# Reshaping an antibody against a PfkB carbohydrate kinase domain

The surface this antibody Fv covers is a short helix and its neighbouring loops on the target, a carbohydrate kinase PfkB domain-containing protein. All structures and binding changes here are computed, not measured in the laboratory.

Target sequence: MIANEGEIRDISDIDEPEQAACWLLARGPEWVVVTLGARGALLVRADQAVHLPALPAVAADTSGAGDVF

Starting antibody: VH: QVQLQESGPGLVKPSETLSLTCTVSGGLGSYDAYSWIRQPPGKGLEWIGYILFNRLKGYNPSLKSRVTISVDTAKNQFSLNLNSVTAADTAVYYCAREERVRLGGGYYLRGMDVWGQGTPVTVSS VL: DIVMTQSPLSLPVTPGEPASMSCRSSQSLLLSNGKNYLDWYLQKPGQSPQLLIYLASNRASGVSDRFSGSGSGTNFTLKISRVEAEDVGVYYCMQSVTGKYTFGPGTKVDIK

In silico complex, binder last:
């Protein structure tokens, strides 16, 4: 199950993404990923939660300026 | 067989903290949800909050500023603290469990399938 | 917040006859997994509540097949096919679709 912060907050009525994910985790999915935009994502399971950072935006799109890395 | 039993003082003075404990025979399930619910005299049920997976908590927004739920896994207990009580907090307090089960390809809570007997609490001078 | 309403608030019944009661929510209780997160509880006089129906239509273990739940989204019904004397009490619906649970005000079922 994958949802963004707004979607999981709207469904759960819980502001904290990890808490919202744990509630949803008890309602179908074995695991939940909450996407956090520029802050990356949370992967939540019944026994743990892991924060995954986003990839740097520089690697994603610098093609127009002639950046060479 | 799982059984729940509430315990704590039946009389609390205004402005003090109400503290209740629920003992779970057979042990706290690490994948279950445990809730506190109350019922004022002659009125309906009001959900107070829960603890899920022994680590994550949710609270009724109308009570959130005054409520703490905690767990003691060594004693197989979860507890309710309600601060700054008034006469409006007079009620029967229940603890309840939702069992997380595997159904088909998913995991679900089956509703509050086990309840304690309830403990009456009066807030009075 | 989700507001839950129940009708009627008082339901006089005759043993042997069918009975029906409604629960409505201010928001949909249907999640994208296709399930409606609406439970029904019975509180008999002097007792703790007991689970009757979960996920709108599934009977809890040990619950008589005289009870059936139906509905979707914002409108739900509990039916008793043949009322018995032990069915007296207050019936509560509860939404569990969000991380905040909300009970309805209850339907009090009494023998006429």
């Amino acid at each position: 199950m994958i949802a963004n912060e707004g979607e999981i907050r709207d469904i759960s009525d819980i502001d904290e993404p990890e808490q919202a994910a744990c509630w949803l985790l008890a309602r179908g999915p074995e695991w939940v990923v909450v996407t956090l935009g520029a802050r990356g994502a949370l992967l939540v399971r019944a026994d743990q939660a892991v924060h995954l950072p986003a990839l740097p935006a520089v690697a994603a799109d610098t093609s127009g300026a002639g950046d060479v890395f | 067989q799982v059984q729940l039993q509430e315990s704590g003082p039946g009389l609390v003075k205004p402005s003090e903290t109400l503290s209740l404990t629920c003992t779970v025979s057979g042990g706290l399930g690490s994948y279950d949800a445990y809730s506190w619910i109350r019922q004022p005299p002659g009125k309906g049920l009001e959900w107070i909050g829960y603890i899920l997976f022994n680590r994550l908590k949710g609270y009724n927004p109308s009570l959130k500023s005054r409520v703490t739920i905690s767990v003691d896994t060594a004693k197989n207990q979860f507890s309710l603290n309600l601060n700054s009580v008034t006469a409006a907090d007079t009620a029967v307090y229940y603890c309840a469990r939702e069992e997380r089960v595997r159904l088909g390809g998913g995991y679900y809570l089956r509703g509050m399938d086990v309840w304690g007997q309830g403990t009456p609490v009066t807030v009075s001078s | 917040d989700i507001v839950m309403t129940q009708s009627p608030l008082s339901l006089p019944v005759t043993p042997g006859e069918p009975a029906s009661m409604s629960c409505r929510s201010s928001q949909s209780l249907l999640l994208s997994n296709g399930k409606n997160y609406l439970d029904w509880y019975l509180q008999k006089p002097g007792q703790s509540p007991q689970l009757l129906i979960y996920l709108a239509s599934n009977r809890a273990s040990g619950v008589s097949d005289r009870f059936s739940g139906s509905g979707s989204g914002t409108n739900f019904t509990l039916k008793i096919s043949r009322v018995e004397a032990e069915d007296v009490g207050v019936y509560y619906c509860m939404q569990s679709v969000t991380g905040k649970y909300t009970f309805g005000p209850g339907t009090k079922v009494d023998i006429k």

H: and L: mark the antibody's heavy and light chains, each numbered sequentially, and unprefixed residues belong to the target. Each candidate is made from, and compared with, the template: the best design so far.

## L:L31F

L:Leu31 rests against Trp23. Is there any binding benefit from phenylalanine here?

Yes, a predicted benefit, and this candidate becomes the template. L:Phe31 keeps Trp23 and also reaches Arg27, which gains a hydrogen bond to the L:Val97 backbone. The broader, flat ring probably bridges these target residues better.

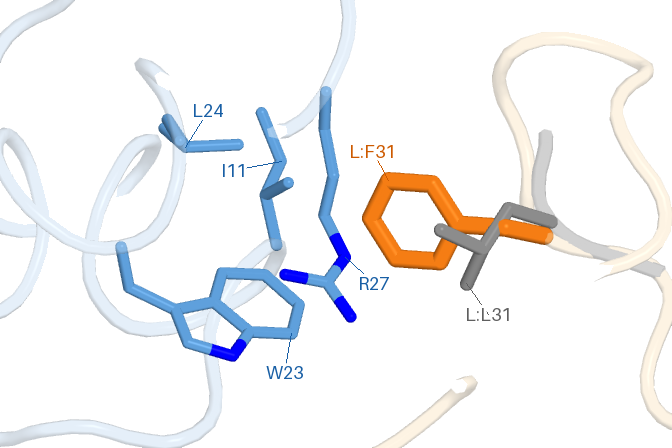
L:L31F beside Trp23 and Arg27, with the old binder laid onto the new pose: old side chain gray, new orange, target blue. Here and below, any dashes link polar atoms that lie close in one sampled model; the text follows the consensus of the predictions, so the two can differ.

## H:F53M and L:Y37R

H:Phe53 nestles among Cys22, Leu25 and Ala46, while L:Tyr37 lies against Arg27. Would methionine and arginine, respectively, hold the target more firmly?

No, far less firmly, the prediction says. No reliable bound arrangement emerges. Losing a ring from the hydrophobic patch or putting positive charge beside Arg27 could each contribute.

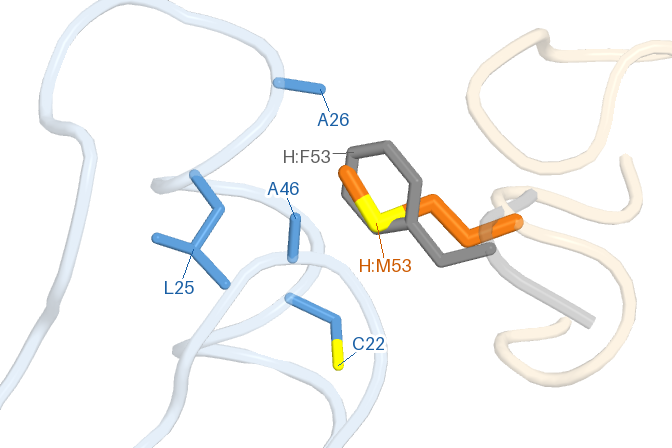
H:F53M with Cys22, Leu25, Ala26 and Ala46.

## H:Y50G and H:Y107P

H:Tyr50 grazes Trp23, while H:Tyr107 contacts Glu30 and hydrogen-bonds to Gly28, backbone to backbone. Do glycine and proline improve binding?

No, predicted binding declines sharply, and the new contacts are uncertain. Proline lacks a backbone NH and may upset the Gly28 pairing, while glycine may leave a cavity. Their effects cannot be separated.

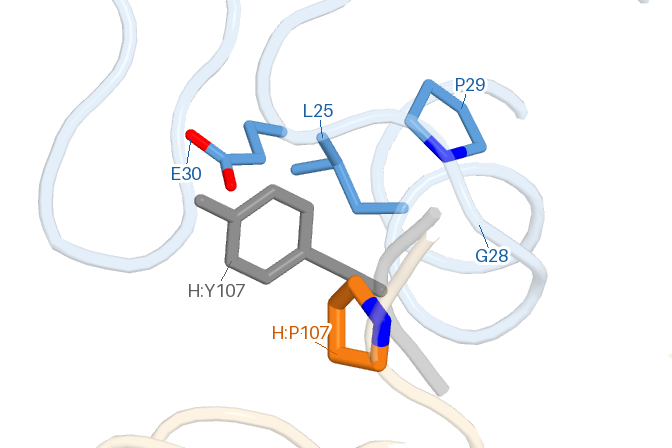
H:Y107P with Gly28, Pro29 and Glu30.

## L:V97L

L:Val97 hydrogen-bonds to Arg27 through its own backbone. How does leucine affect the bound state?

Its modelled stability is essentially unaltered, so the template stays. The bond persists, and L:Phe31 picks up Leu24. A backbone contact plausibly tolerates either side chain.

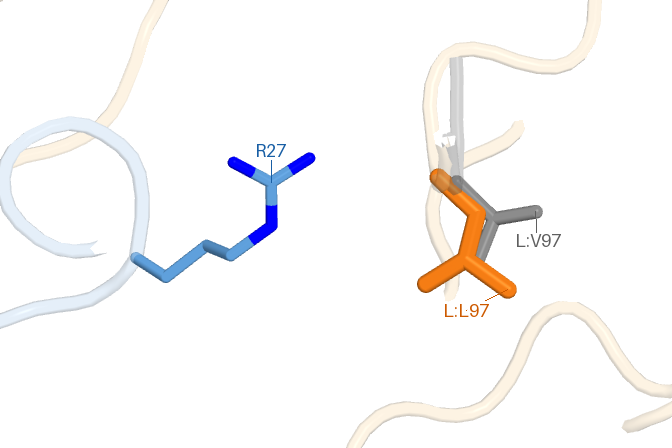
L:V97L beside Arg27.

## L:Y37W

L:Tyr37 leans on Arg27. Will the target be bound less tightly with tryptophan here?

Yes, far less tightly in the prediction, with no dependable placement. Keeping an aromatic ring is not enough, perhaps because the larger one does not fit.

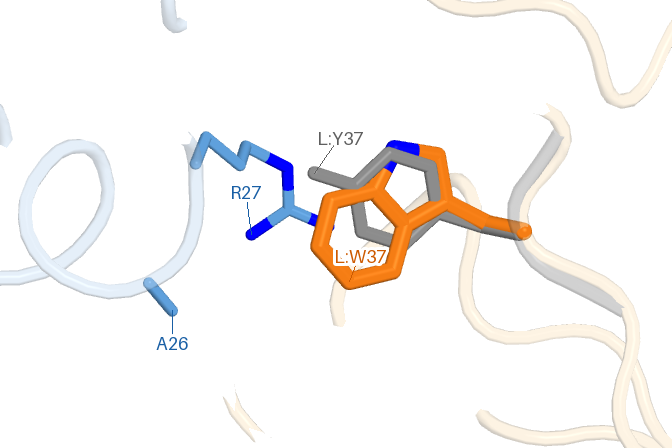
L:Y37W laid onto the earlier design's pose, near Ala26 and Arg27.

## H:L109I

H:Leu109 covers Ala26. Does its isomer isoleucine bring any benefit?

None: it is a predicted liability. The new contacts are unresolved, but branching nearer the backbone may spoil the fit over the small alanine.

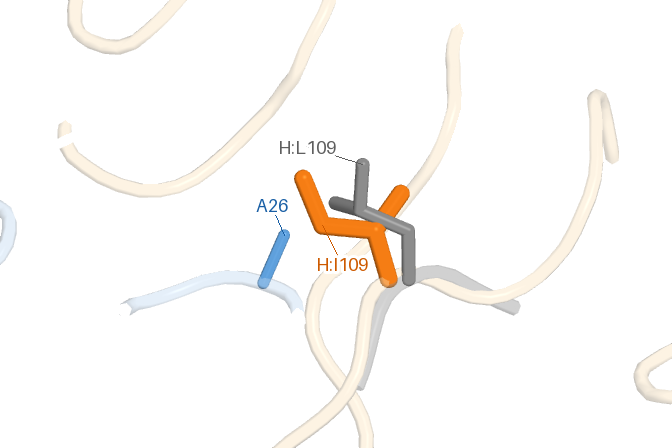
H:L109I laid onto the earlier design's pose, beside Ala26.

## H:Y107T

H:Tyr107 pairs with the Gly28 backbone and lies along Glu30. Would threonine give a firmer hold?

No, the computed hold is weaker, and the bound geometry is unclear. Threonine can still make backbone hydrogen bonds, which suggests that the tyrosine side chain itself matters.

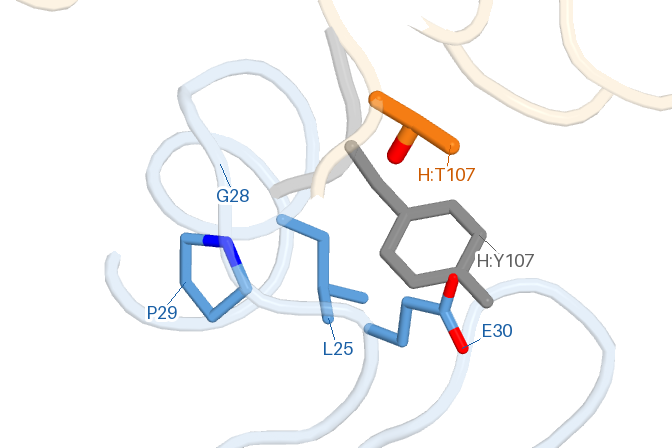
H:Y107T with Gly28, Pro29 and Glu30.

## H:L109A

H:Leu109 sits against Ala26. Compared with the template, does the alanine version bind better?

No, predicted binding falls steeply, leaving no trustworthy view of the contacts. Together with the isoleucine result, this suggests a need for both leucine's bulk and its shape.

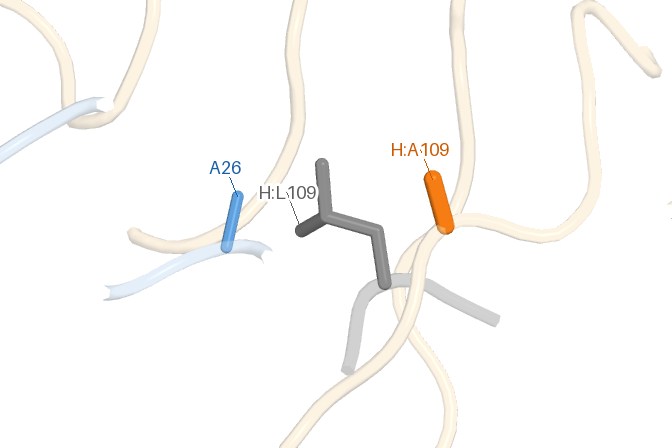
H:L109A beside Ala26.

## L:G99D

In the template, L:Gly99 only brushes Trp23. What does aspartate do to the bound state?

It is predicted to stabilise it, and the replacement is carried forward. L:Asp99 lightly touches Ile14 and Trp23, and L:Phe31 gains Leu24. These modest changes do not clearly explain the gain.

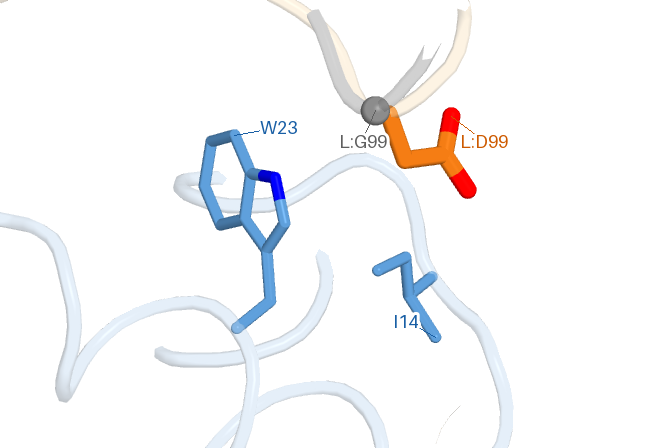
L:G99D with Ile14 and Trp23.

## L:D99E

L:Asp99 skims Ile14 and Trp23. Will the longer glutamate loosen binding?

No, binding is expected to be about equally tight, and aspartate stays. L:Glu99 makes fuller contact with Ile14, but the extra reach apparently adds little.

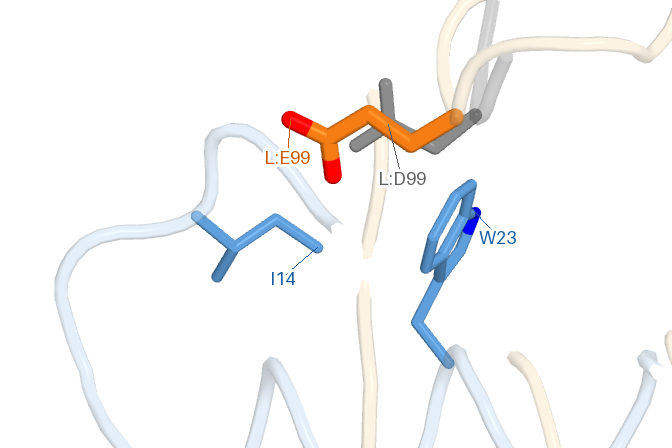
L:D99E with Ile14 and Trp23.

## H:G58K and L:T98R

H:Gly58 has no consistent target contact, and L:Thr98 just reaches Trp23 and Arg27. Is anything gained from lysine and arginine?

Yes, predicted binding benefits, and both enter the template. H:Lys58 meets Ile14. L:Arg98 lies against Trp23, hydrogen-bonds to the Ile11 and Ser12 backbones, and bonds to Arg27 through its own backbone.

Elsewhere, H:Ser30 gains Asp47 and H:Arg100 bonds to the Glu30 backbone, while H:Arg55 loses Gln48, H:Leu56 loses Cys22 and L:Phe31 loses Leu24. The long side chains probably help by reaching the stretch before the central helix, though neither can be credited alone.

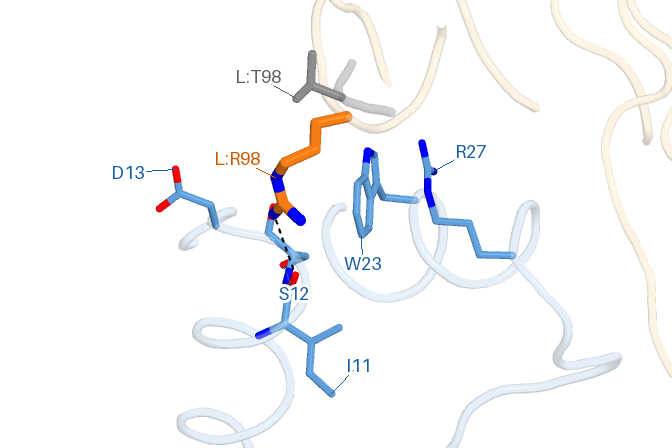
L:T98R with Ile11, Ser12, Asp13, Trp23 and Arg27.

## L:Y37R

L:Tyr37 now makes only glancing contact with Ala26 and Arg27. Would arginine, as the sole replacement, grip more firmly?

No, the modelled grip is far weaker. L:Arg37 bonds to the Ala26 backbone but presses against the similarly charged Arg27. Although other contacts form with Ala26 and Leu24, L:Arg98 loses Ile11, Ser12 and Trp23. Repulsion and those losses probably outweigh the gains.

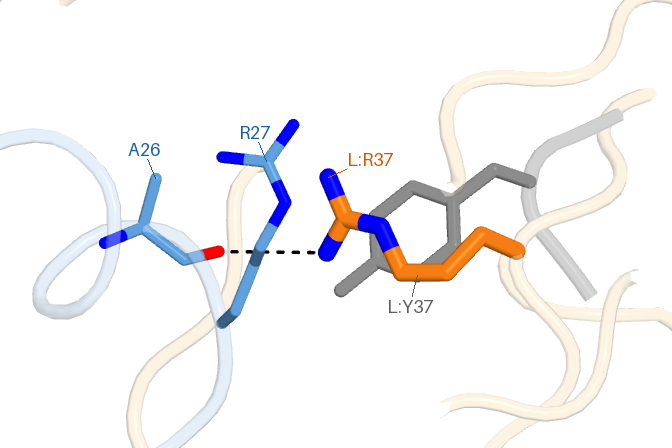
L:Y37R with Ala26 and Arg27.

## H:Y50F and H:L56E

H:Tyr50 brushes Trp23, and H:Leu56 rests on Gln19 and Trp23. Does binding improve with phenylalanine and glutamate?

No, it is predicted to decline. H:Phe50 makes no lasting contact, while H:Glu56 meets Gln19 and Cys22 close to the negative Glu18. H:Arg55 loses its Glu18 salt bridge, H:Lys58 trades Ile14 for a bond to Gln19, and H:Ser30 loses Asp47. Charge repulsion is a plausible cause, though the missing hydroxyl may also matter.

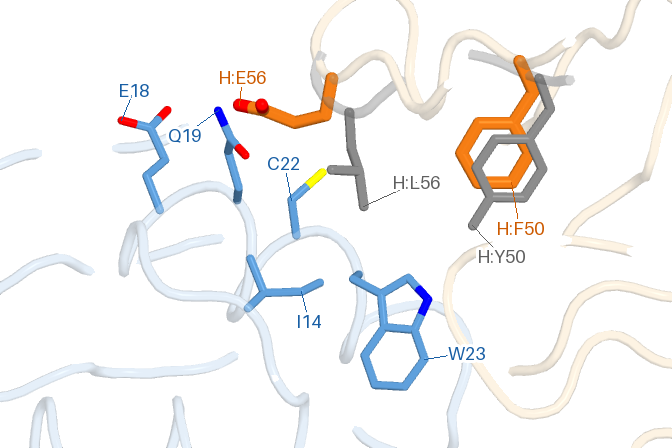
H:L56E and H:Y50F with Glu18, Gln19, Cys22 and Trp23.

## H:K57T and L:Y37R

H:Lys57 has no regular target partner, and L:Tyr37 grazes Ala26 and Arg27. How does the bound state fare with threonine and arginine?

It is strongly destabilised in the prediction, with no clear arrangement. L:Y37R is very damaging alone and could account for this, leaving the effect of H:K57T unknown.

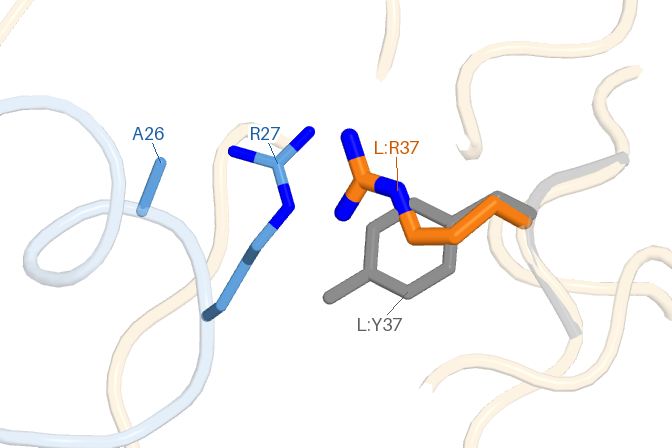
L:Y37R laid onto the earlier design's pose, near Ala26 and Arg27.

## H:R100N and L:Y37R

H:Arg100 hydrogen-bonds to the backbones of Leu25, Pro29 and Glu30, while L:Tyr37 skims Ala26 and Arg27. Will the target be held less tightly with asparagine and arginine?

Yes, predicted binding is far looser, and the contacts cannot be assigned. Asparagine may be too short to keep those bonds, but L:Y37R masks its contribution.

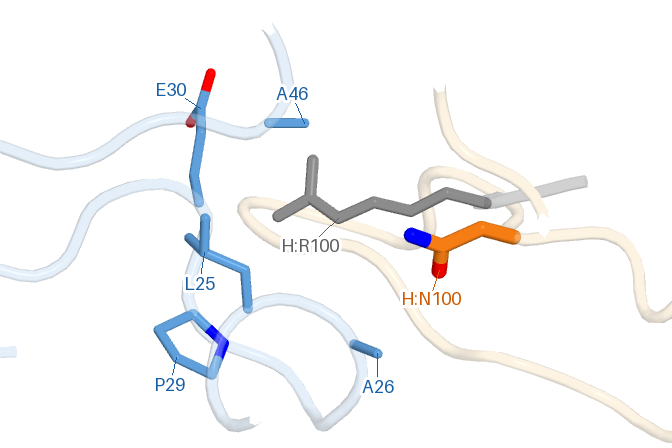
H:R100N with Leu25, Pro29 and Glu30.

## The resulting design and what the target favours

The best design carries L:L31F, L:G99D, H:G58K and L:T98R. Its predicted binding is far better than the starting antibody's, with moderate confidence in the modelled interface.

Final antibody: VH: QVQLQESGPGLVKPSETLSLTCTVSGGLGSYDAYSWIRQPPGKGLEWIGYILFNRLKKYNPSLKSRVTISVDTAKNQFSLNLNSVTAADTAVYYCAREERVRLGGGYYLRGMDVWGQGTPVTVSS VL: DIVMTQSPLSLPVTPGEPASMSCRSSQSLLFSNGKNYLDWYLQKPGQSPQLLIYLASNRASGVSDRFSGSGSGTNFTLKISRVEAEDVGVYYCMQSVRDKYTFGPGTKVDIK

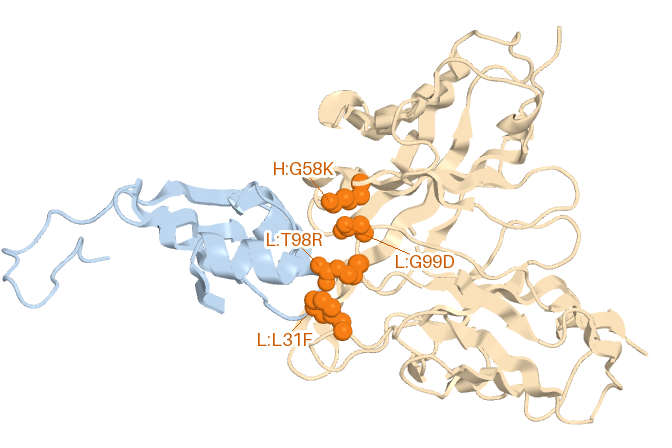
The whole final complex, target pale blue and binder pale orange, with side chains that differ from the start as orange spheres.

The predictions favour closely fitted nonpolar cover around the helix: an aromatic L:Phe31 across Trp23 and Arg27, and H:Leu109 over Ala26. H:Phe53 and H:Leu56 also cover it, though neither is tested alone.

Around this core, the favoured design reaches target backbone with H:Arg55, H:Arg100 and L:Arg98, pairs H:Arg55 with Glu18, and keeps aromatic H:Tyr107 beside Glu30. The long H:Lys58 and L:Arg98 help as a pair, and either acidic residue suits light-chain position 99, despite the nearby Asp13.

The predictions argue against shrinking or rebranching H:Leu109, removing the H:Tyr107 ring, and exchanging L:Tyr37 for tryptophan or arginine. Positive charge directly against Arg27 appears costly, as, less certainly, does negative charge beside Glu18.